Engineer: The target is oligoribonuclease, with this sequence: MSFDKQNLIWIDLEMTGLDPEKERIIEIATIVTDKNLNILAEGPVLAVHQSDELLNKMNDWCQKTHSENGLIERIKASKLTERAAELQTLDFLKKWVPKGASPICGNSIAQDKRFLVKYMPDLADYFHYRHLDVSTLKELAARWKPEILEGFKKENTHLALDDIRESIKELAYYREHFMKLD

The starting minibinder is: SLDPALRAFAEFAEKGEVKDEDSAASLLQVVRKINKRGFLPELRQMIAEASPEGARAMVRMLEKARARAVEGGNDDLVARIDGVLRDYRARQ

The predicted pose of the binder on its target:
Amino acid sequence: MSFDKQNLIWIDLEMTGLDPEKERIIEIATIVTDKNLNILAEGPVLAVHQSDELLNKMNDWCQKTHSENGLIERIKASKLTERAAELQTLDFLKKWVPKGASPICGNSIAQDKRFLVKYMPDLADYFHYRHLDVSTLKELAARWKPEILEGFKKENTHLALDDIRESIKELAYYREHFMKLD
Amino acid sequence: SLDPALRAFAEFAEKGEVKDEDSAASLLQVVRKINKRGFLPELRQMIAEASPEGARAMVRMLEKARARAVEGGNDDLVARIDGVLRDYRARQ
């Protein structure tokens, strides 16, 4: 096991909606990579229990999407609160990365951070305050070197870990084709 | 093949109507998912390649999603939608 302050924590959340004041976390997954983007460990994929009342208030698109991918069934079967999922995630992360060392990594990660601050504040505090948002690089590539965008094709995935793996691959793609490292 | 969120957005634009709260919330979530998956450049390209009527329909849907994102206080998503709208307007 390679505990290191330069390791990176990749995260993906699913929520019942957009507004942290009204909506709740329903799934969390994490992956730890080294500084070179090699996957060191995949964290637990945790469905967070939420009431039937809350789940039924989701819009039709979300209800259909989460039912078709099996997430609704996992949420209903889960015994995990947001706090319990937070603690299990922290128990995983502390084996690999010191508190405060890693930025929060992923795609469009600011929204995930807003939910963490409200509902999983100890996990939010585990990250350095900076973001490593792969979508920022895509925005720059679209403006400065758009020809490379066709070279990375995201797979249509239904699993949180697959979405995280695709984000890691996307950053590695930009490292190869968009960044000058010499 | 087209990402399901991009396809869902195209369907909203094709129908041309967001009549009720559930449809408006669904549209906003579709736009959020496009952003979360990093597909805003592809959405910009879809708009750029569409017929004038198709582009206007997609822009109308983005404006509806924007309005709801403003109501919900999601400033990051509002800024990202504004980037797409600004690009469209610059081409007119």
């Amino acid at each position: 096991m390679s505990f290191d302050k330069q390791n990176l924590i990749w995260i993906d959340l699913e929520m019942t909606g957009l507004d942290p004041e009204k909506e709740r976390i329903i799934e969390i997954a994490t992956i730890v990579t080294d500084k070179n983007l090699n996957i060191l460990a995949e964290g637990p994929v945790l469905a967070v229990h939420q009431s039937d009342e809350l789940l039924n208030k989701m819009n039709d698109w979300c209800q259909k999407t989460h039912s078709e991918n099996g997430l609704i069934e996992r949420i209903k079967a889960s015994k995990l609160t947001e706090r319990a999922a937070e603690l299990q995630t922290l128990d995983f992360l502390k084996k690999w990365v010191p508190k405060g060392a890693s930025p929060i990594c992923g795609n469009s990660i600011a929204q995930d951070k807003r939910f963490l601050v409200k509902y999983m504040p100890d996990l939010a505090d585990y990250f350095h305050y900076r973001h490593l948002d792969v979508s920022t690089l895509k925005e720059l590539a679209a403006r400065w070197k758009p020809e490379i965008l066709e070279g990375f094709k995201k797979e249509n995935t239904h699993l949180a870990l697959d979405d995280i793996r695709e984000s890691i691959k996307e950053l590695a793609y930009y490292r190869e084709h968009f960044m000058k490292l010499d | 093949s087209l990402d399901p969120a991009l396809r869902a957005f195209a369907e909203f634009a094709e129908k041309g109507e967001v009549k009720d709260e559930d449809s408006a919330a669904s549209l906003l979530q579709v736009v959020r998912k496009i952003n979360k998956r990093g597909f805003l450049p592809e959405l910009r390209q879809m708009i750029a390649e569409a017929s004038p009527e198709g582009a206007r329909a997609m822009v109308r849907m983005l404006e509806k999603a924007r309005a709801r994102a403003v109501e919900g206080g999601n400033d990051d998503l509002v800024a990202r939608i504004d980037g797409v709208l600004r690009d469209y307007r610059a081409r007119q």

Analyst: All structures and binding outcomes here are computed, not measured.

Engineer: Does V30A, in the binder's helix 2, weaken or strengthen association with the target?

Analyst: It is predicted to weaken it. Alanine trims away most of a nonpolar side chain, but neither design can be placed reliably on the target, so contacts cannot explain the drop. The starting design remains the parent sequence.

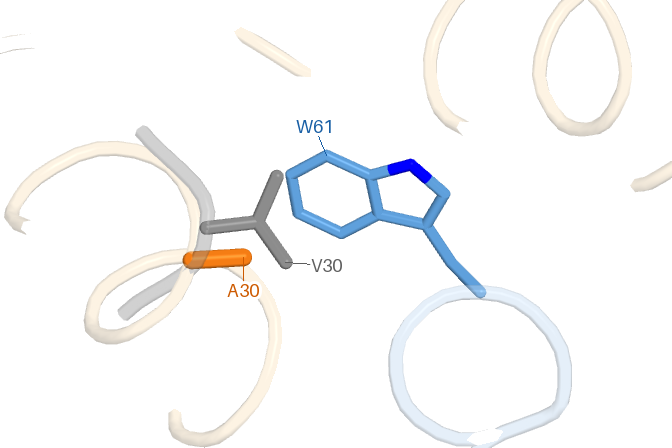
V30A near target W61, with the old binder overlaid on the new pose, the old side chain gray, the new one orange and target residues blue. Each close-up shows one of several predicted models, with close polar atoms joined by dashes; the text goes by what most predictions agree on, which may be fewer bonds.

Engineer: Explain how R44L, in helix 3, changes binding.

Analyst: It erodes predicted binding. A positive side chain gives way to a hydrophobic one, and the binder's placement is uncertain with either, so the cause is unclear. The parent sequence keeps R44.

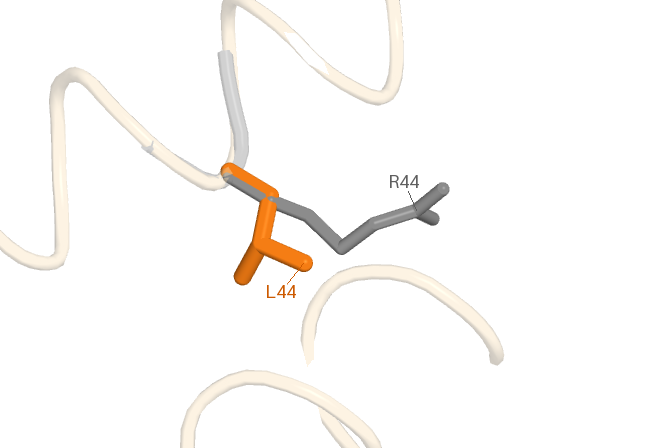
R44L, with the old binder overlaid on the new pose and no target residue near enough to draw.

Engineer: R32Y in helix 2: good idea or bad idea for binding?

Analyst: Good idea, as predicted affinity rises sharply. The binder now takes up a well-defined position, with its Y32 against target L18 and Q111. An aromatic ring probably suits this patch better than a flexible, charged arginine, offering a broad face to the leucine. R32Y enters the parent sequence.

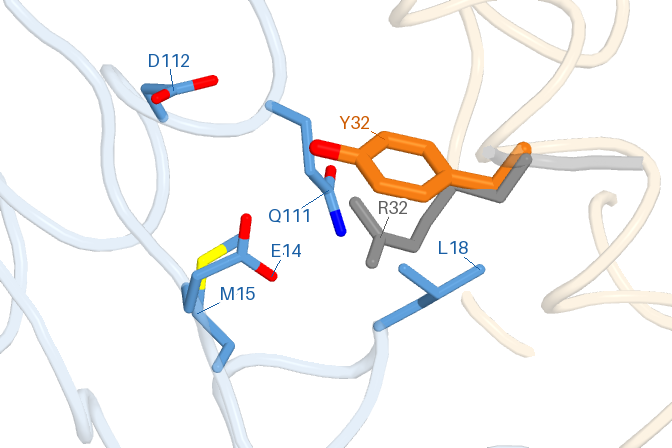
R32Y among target E14, M15, L18, Q111 and D112.

Engineer: If K36E+R80D were made, in helices 2 and 5, would the binder lose grip?

Analyst: Yes, its modelled grip loosens greatly. Binder K36 forms salt bridges with target D12 and D112 and a hydrogen bond to the N107 backbone, while binder R80 pairs with target D133 and bonds to S135. In the variant the binder shifts: its E36 pairs with target R143 but lies against the like-charged E139, and its D80 has no lasting partner. Binder P4 and D22 lose contacts too. The target's acidic groups probably repel the new negative charges, though neither mutation can be blamed alone. Both are dropped.

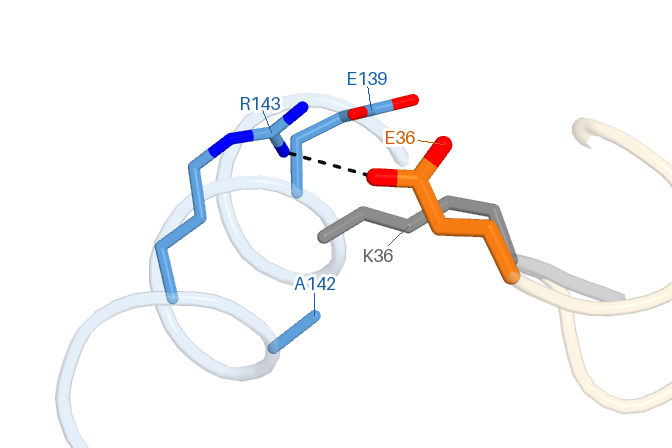
K36E with target E139, A142 and R143, the old binder overlaid on the new pose.

Engineer: Does S26T, in helix 2, weaken or strengthen the association?

Analyst: It weakens it in the prediction. Binder S26 hydrogen-bonds to target N59 and the backbone of W61, whereas threonine rests against W61 and makes neither bond. Its extra methyl group may keep the hydroxyl from lining up in this setting. The parent sequence is unchanged.

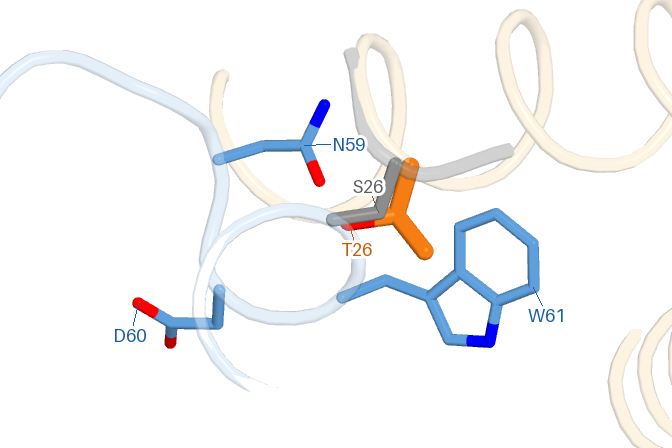
S26T beside target N59, D60 and W61.

Engineer: Briefly, how does P4Q in helix 1 change binding?

Analyst: It erodes computed binding severely. Binder P4 sits against target N156, and glutamine finds no stable contact. Binder S26 and R37 also lose their hydrogen bonds to the backbones of target W61 and E155. The rigid proline may therefore help seat the binder as a whole, and it stays.

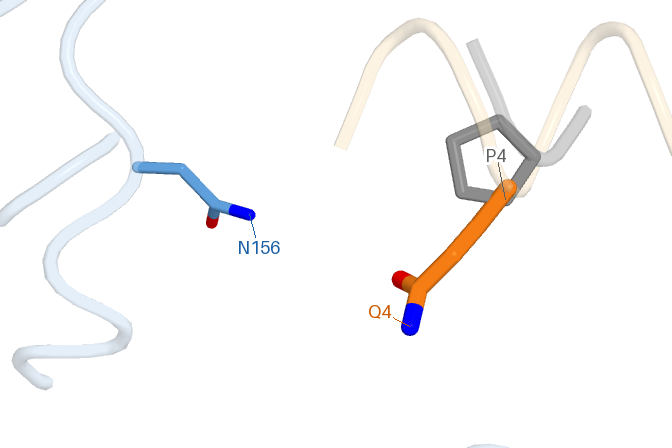
P4Q near target N156.

Engineer: Is D87P, in helix 5, a good or bad idea?

Analyst: Neither, really, since predicted binding holds about steady. The salt bridge from binder D87 to target R143 disappears, and proline makes no lasting contact, but binder R80 gains a hydrogen bond to target S108. That may compensate, or the bridge may matter little. D87P is not carried forward.

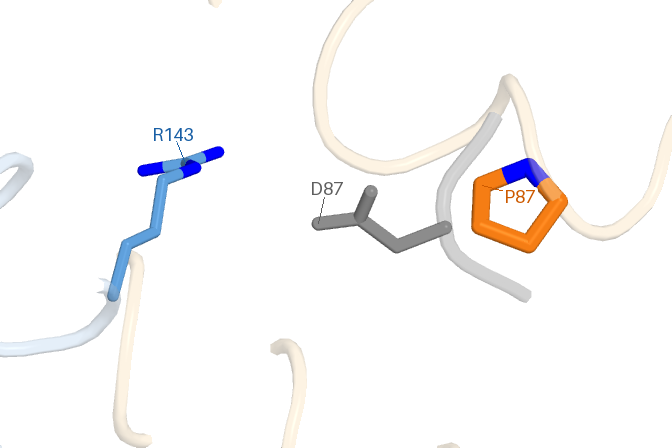
D87P near target R143.

Engineer: Would an L40G variant, altered in helix 3, lose grip on the target?

Analyst: Yes, its grip is expected to loosen drastically. Binder L40 only grazes target E139, yet with glycine the binder no longer has a reliable placement. So small a contact hardly explains that. Glycine favors helices poorly and removes the leucine's bulk, so the binder's own fold may suffer. L40 stays.

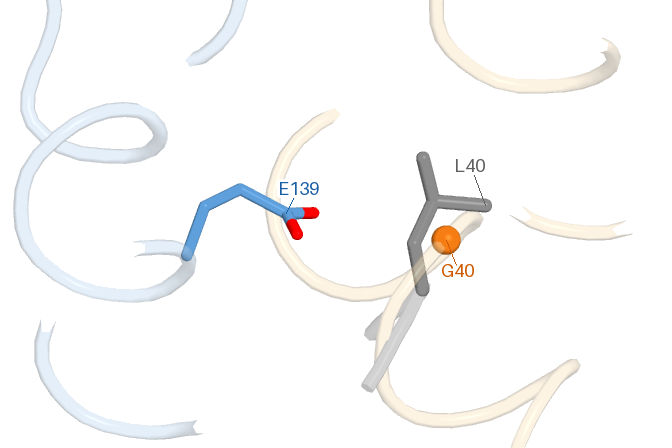
L40G near target E139, with the variant overlaid on the earlier design's pose.

Engineer: Does D22R, in helix 2, make the association weaker or stronger?

Analyst: Stronger, by prediction. Binder D22 touches target N59 and D60 and bonds to the D60 backbone, but this brings two negative charges together. Arginine forms a salt bridge with D60 and a hydrogen bond to the target's M58 backbone. Nearby, binder S26 gains a bond to the D60 backbone, and binder Q29 now touches and bonds to N59. Turning repulsion into attraction likely drives the gain. D22R joins R32Y in the parent sequence.

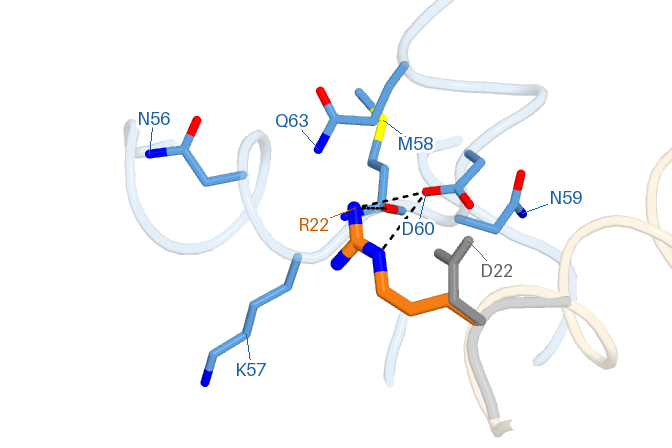
D22R with target N56, K57, M58, N59, D60 and Q63.

Engineer: What does A25Q in the same helix do to binding?

Analyst: It leaves modelled binding about as it is. Binder A25 fits against target N59, while the longer glutamine only brushes it, and binder Q29 stops leaning on N59 as well. That packing seems to count for little. The parent sequence keeps alanine.

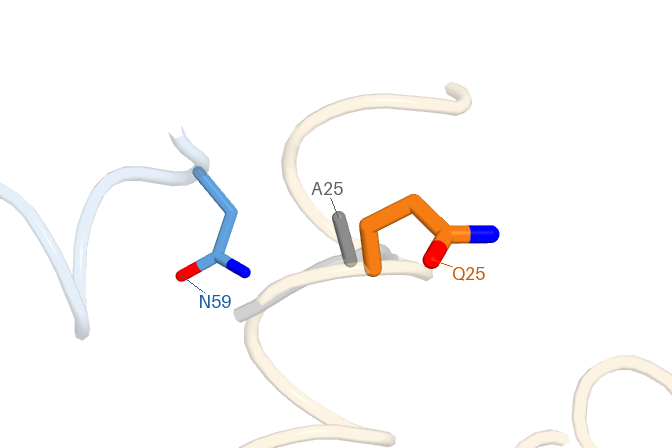
A25Q beside target N59.

Engineer: S26T+G72I, in helices 2 and 4: good idea or bad idea?

Analyst: Good idea, with a rise in predicted affinity. Binder I72 keeps the backbone hydrogen bond that glycine makes to target R114 and adds side-chain contact with target L18 and D19. Binder S26 bonds to the backbones of target D60 and W61, while T26 keeps the D60 bond and nestles against that residue. Binder R37 loses its salt bridge to target D163. The added nonpolar contact at 72 is a plausible cause, since S26T alone hurts the earlier parent sequence, but threonine may behave differently alongside R22. Both mutations are carried forward.

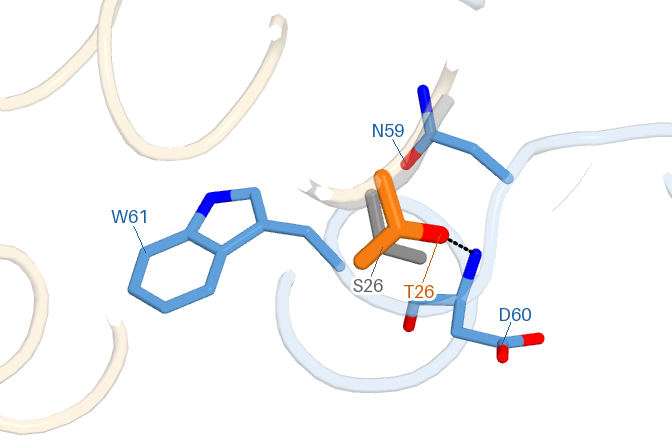
S26T with target N59, D60 and W61.

Engineer: If R22E+Q29M were made, both in helix 2, would the grip slacken?

Analyst: Yes, the computed grip is far looser. Glutamate at binder position 22 gives up the salt bridge to target D60 and the bond to the M58 backbone, and puts a like charge beside D60. Binder M29 keeps glutamine's contacts with target L18, W61 and C62 and adds G17, but loses N59, hydrogen bond included. Binder A5 also parts from target W61, and binder T26 from D60. Repulsion and lost hydrogen bonds may both contribute, in unknown shares. Neither mutation is kept.

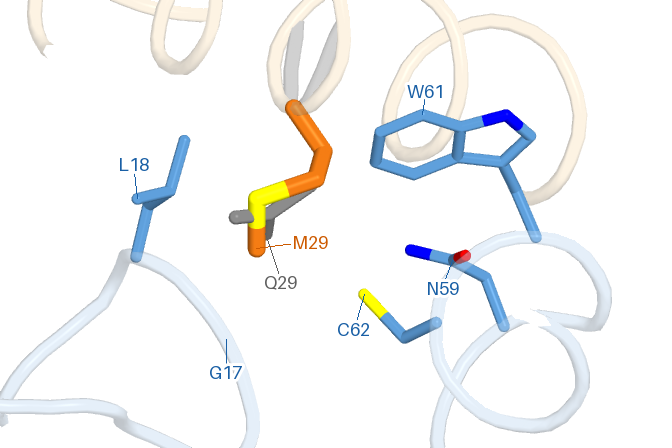
Q29M among target G17, L18, N59, W61 and C62.

Engineer: Does R80V, in helix 5, weaken or strengthen the association?

Analyst: It weakens the predicted association. Valine offers nothing in place of arginine's salt bridge to target D133 and hydrogen bond to S135. Binder I72, D76 and D87 also lose links to target R114, A110 and R143 respectively, although binder R37 regains target D163. A long, positive side chain seems to anchor this side of the binder, and R80 stays.

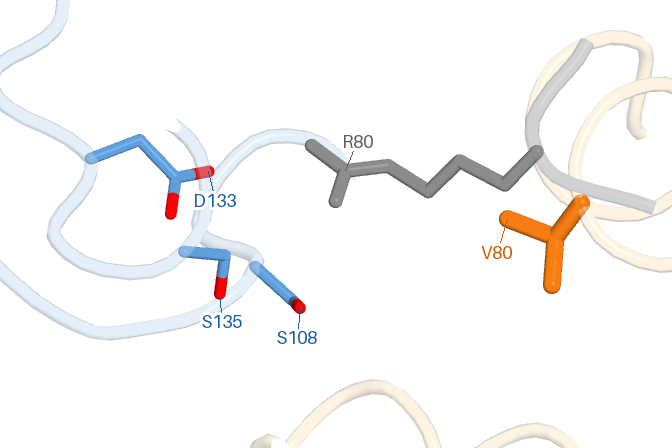
R80V with target S108, D133 and S135.

Engineer: Explain briefly how I72R+R80E, in helices 4 and 5, changes binding.

Analyst: It erodes predicted binding heavily. Binder R72 holds none of isoleucine's contacts with target L18, D19 and R114. Binder E80 loses arginine's partners, target D133 and S135, and lies near the negative E139. Binder T26 lets go of target D60, and binder R37 trades its bond to target E155 for a bridge to D163. Either mutation could be responsible, and the parent sequence takes neither.

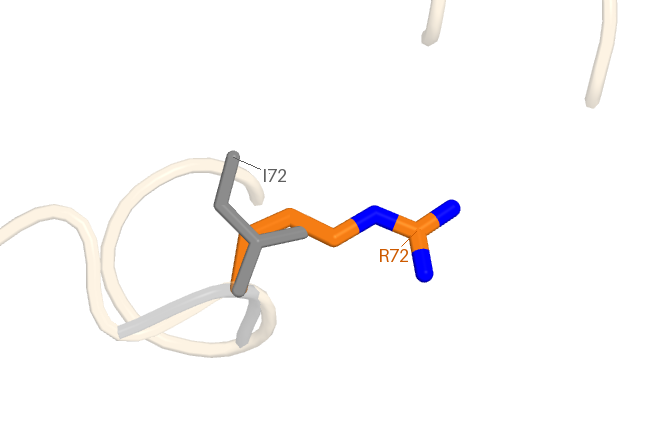
I72R, with the old binder overlaid on the new pose and no target residue within drawing range.

Engineer: And I72R alone, good idea or bad?

Analyst: Bad idea, because modelled binding drops steeply even with binder R80 intact. Arginine keeps the backbone bond to target R114 and still touches D19, but loses L18. This suggests that the spot suits a hydrophobic side chain, and a positive charge near R114 may add to the cost. I72 stays.

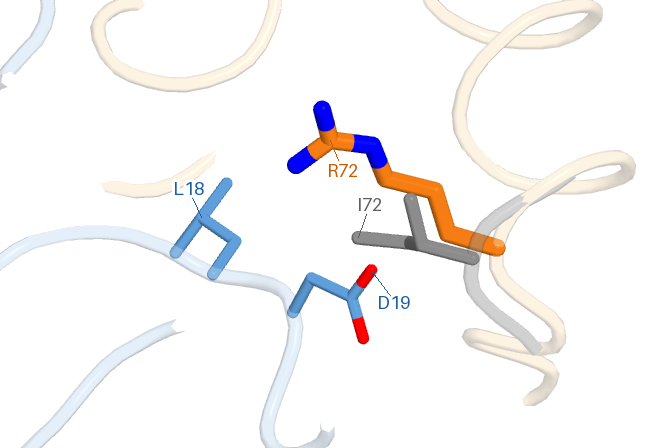
I72R beside target L18 and D19.

Engineer: Would L28Q, in helix 2, cost the binder its grip?

Analyst: Its grip is predicted to loosen greatly. Both leucine and glutamine lie against target L18, so the contacts alone do not explain it. A polar amide may be costly to bury against that leucine, or may unsettle the binder's own packing. L28 is retained.

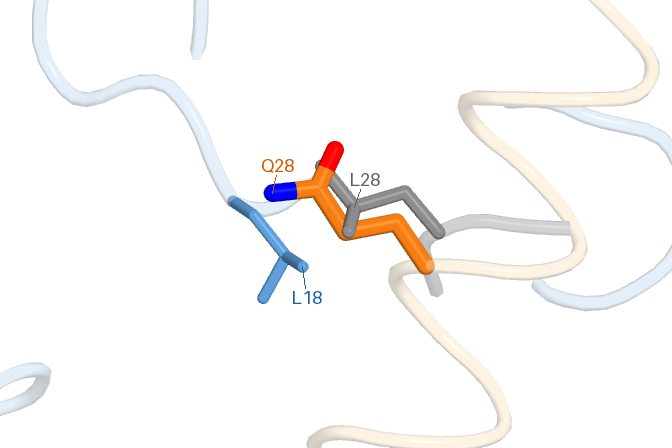
L28Q beside target L18.

Engineer: Which variant ranks best overall?

Analyst: The one carrying D22R+S26T+R32Y+G72I. It is predicted to bind far better than the starting design, with a confidently modelled interface. Its sequence is: SLDPALRAFAEFAEKGEVKDERSAATLLQVVYKINKRGFLPELRQMIAEASPEGARAMVRMLEKARARAVEIGNDDLVARIDGVLRDYRARQ

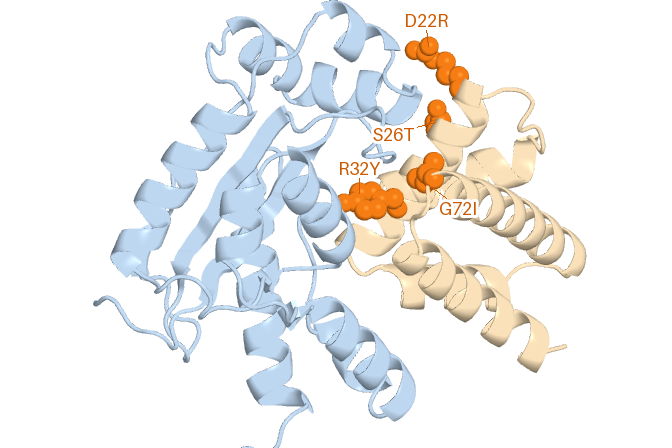
The whole final complex, with the target pale blue, the binder pale orange and the side chains that differ from the start as orange spheres.

Engineer: What does this target want from a binder?

Analyst: The predictions favor nonpolar or aromatic side chains around target L18, supplied by binder L28, Y32 and I72. They also favor long, positive side chains facing the target's aspartates: binder R22 at D60, binder R80 at D133 and probably binder K36 at D12 and D112, though K36 is never changed alone. Between them, binder T26 and Q29 hydrogen-bond to target D60 and N59, while binder A5, A8, V30 and K33 surround target W61. Proline at binder position 4, valine at 30, leucine at 40 and arginine at 44, which pairs with target E139, each fare better than the one alternative tried. Binder positions 25 and 87 look more tolerant.

The predictions argue against negative charges facing the target's acidic groups, polar or charged side chains against its L18, and glycine at binder position 40, even though that position has little direct contact with the target.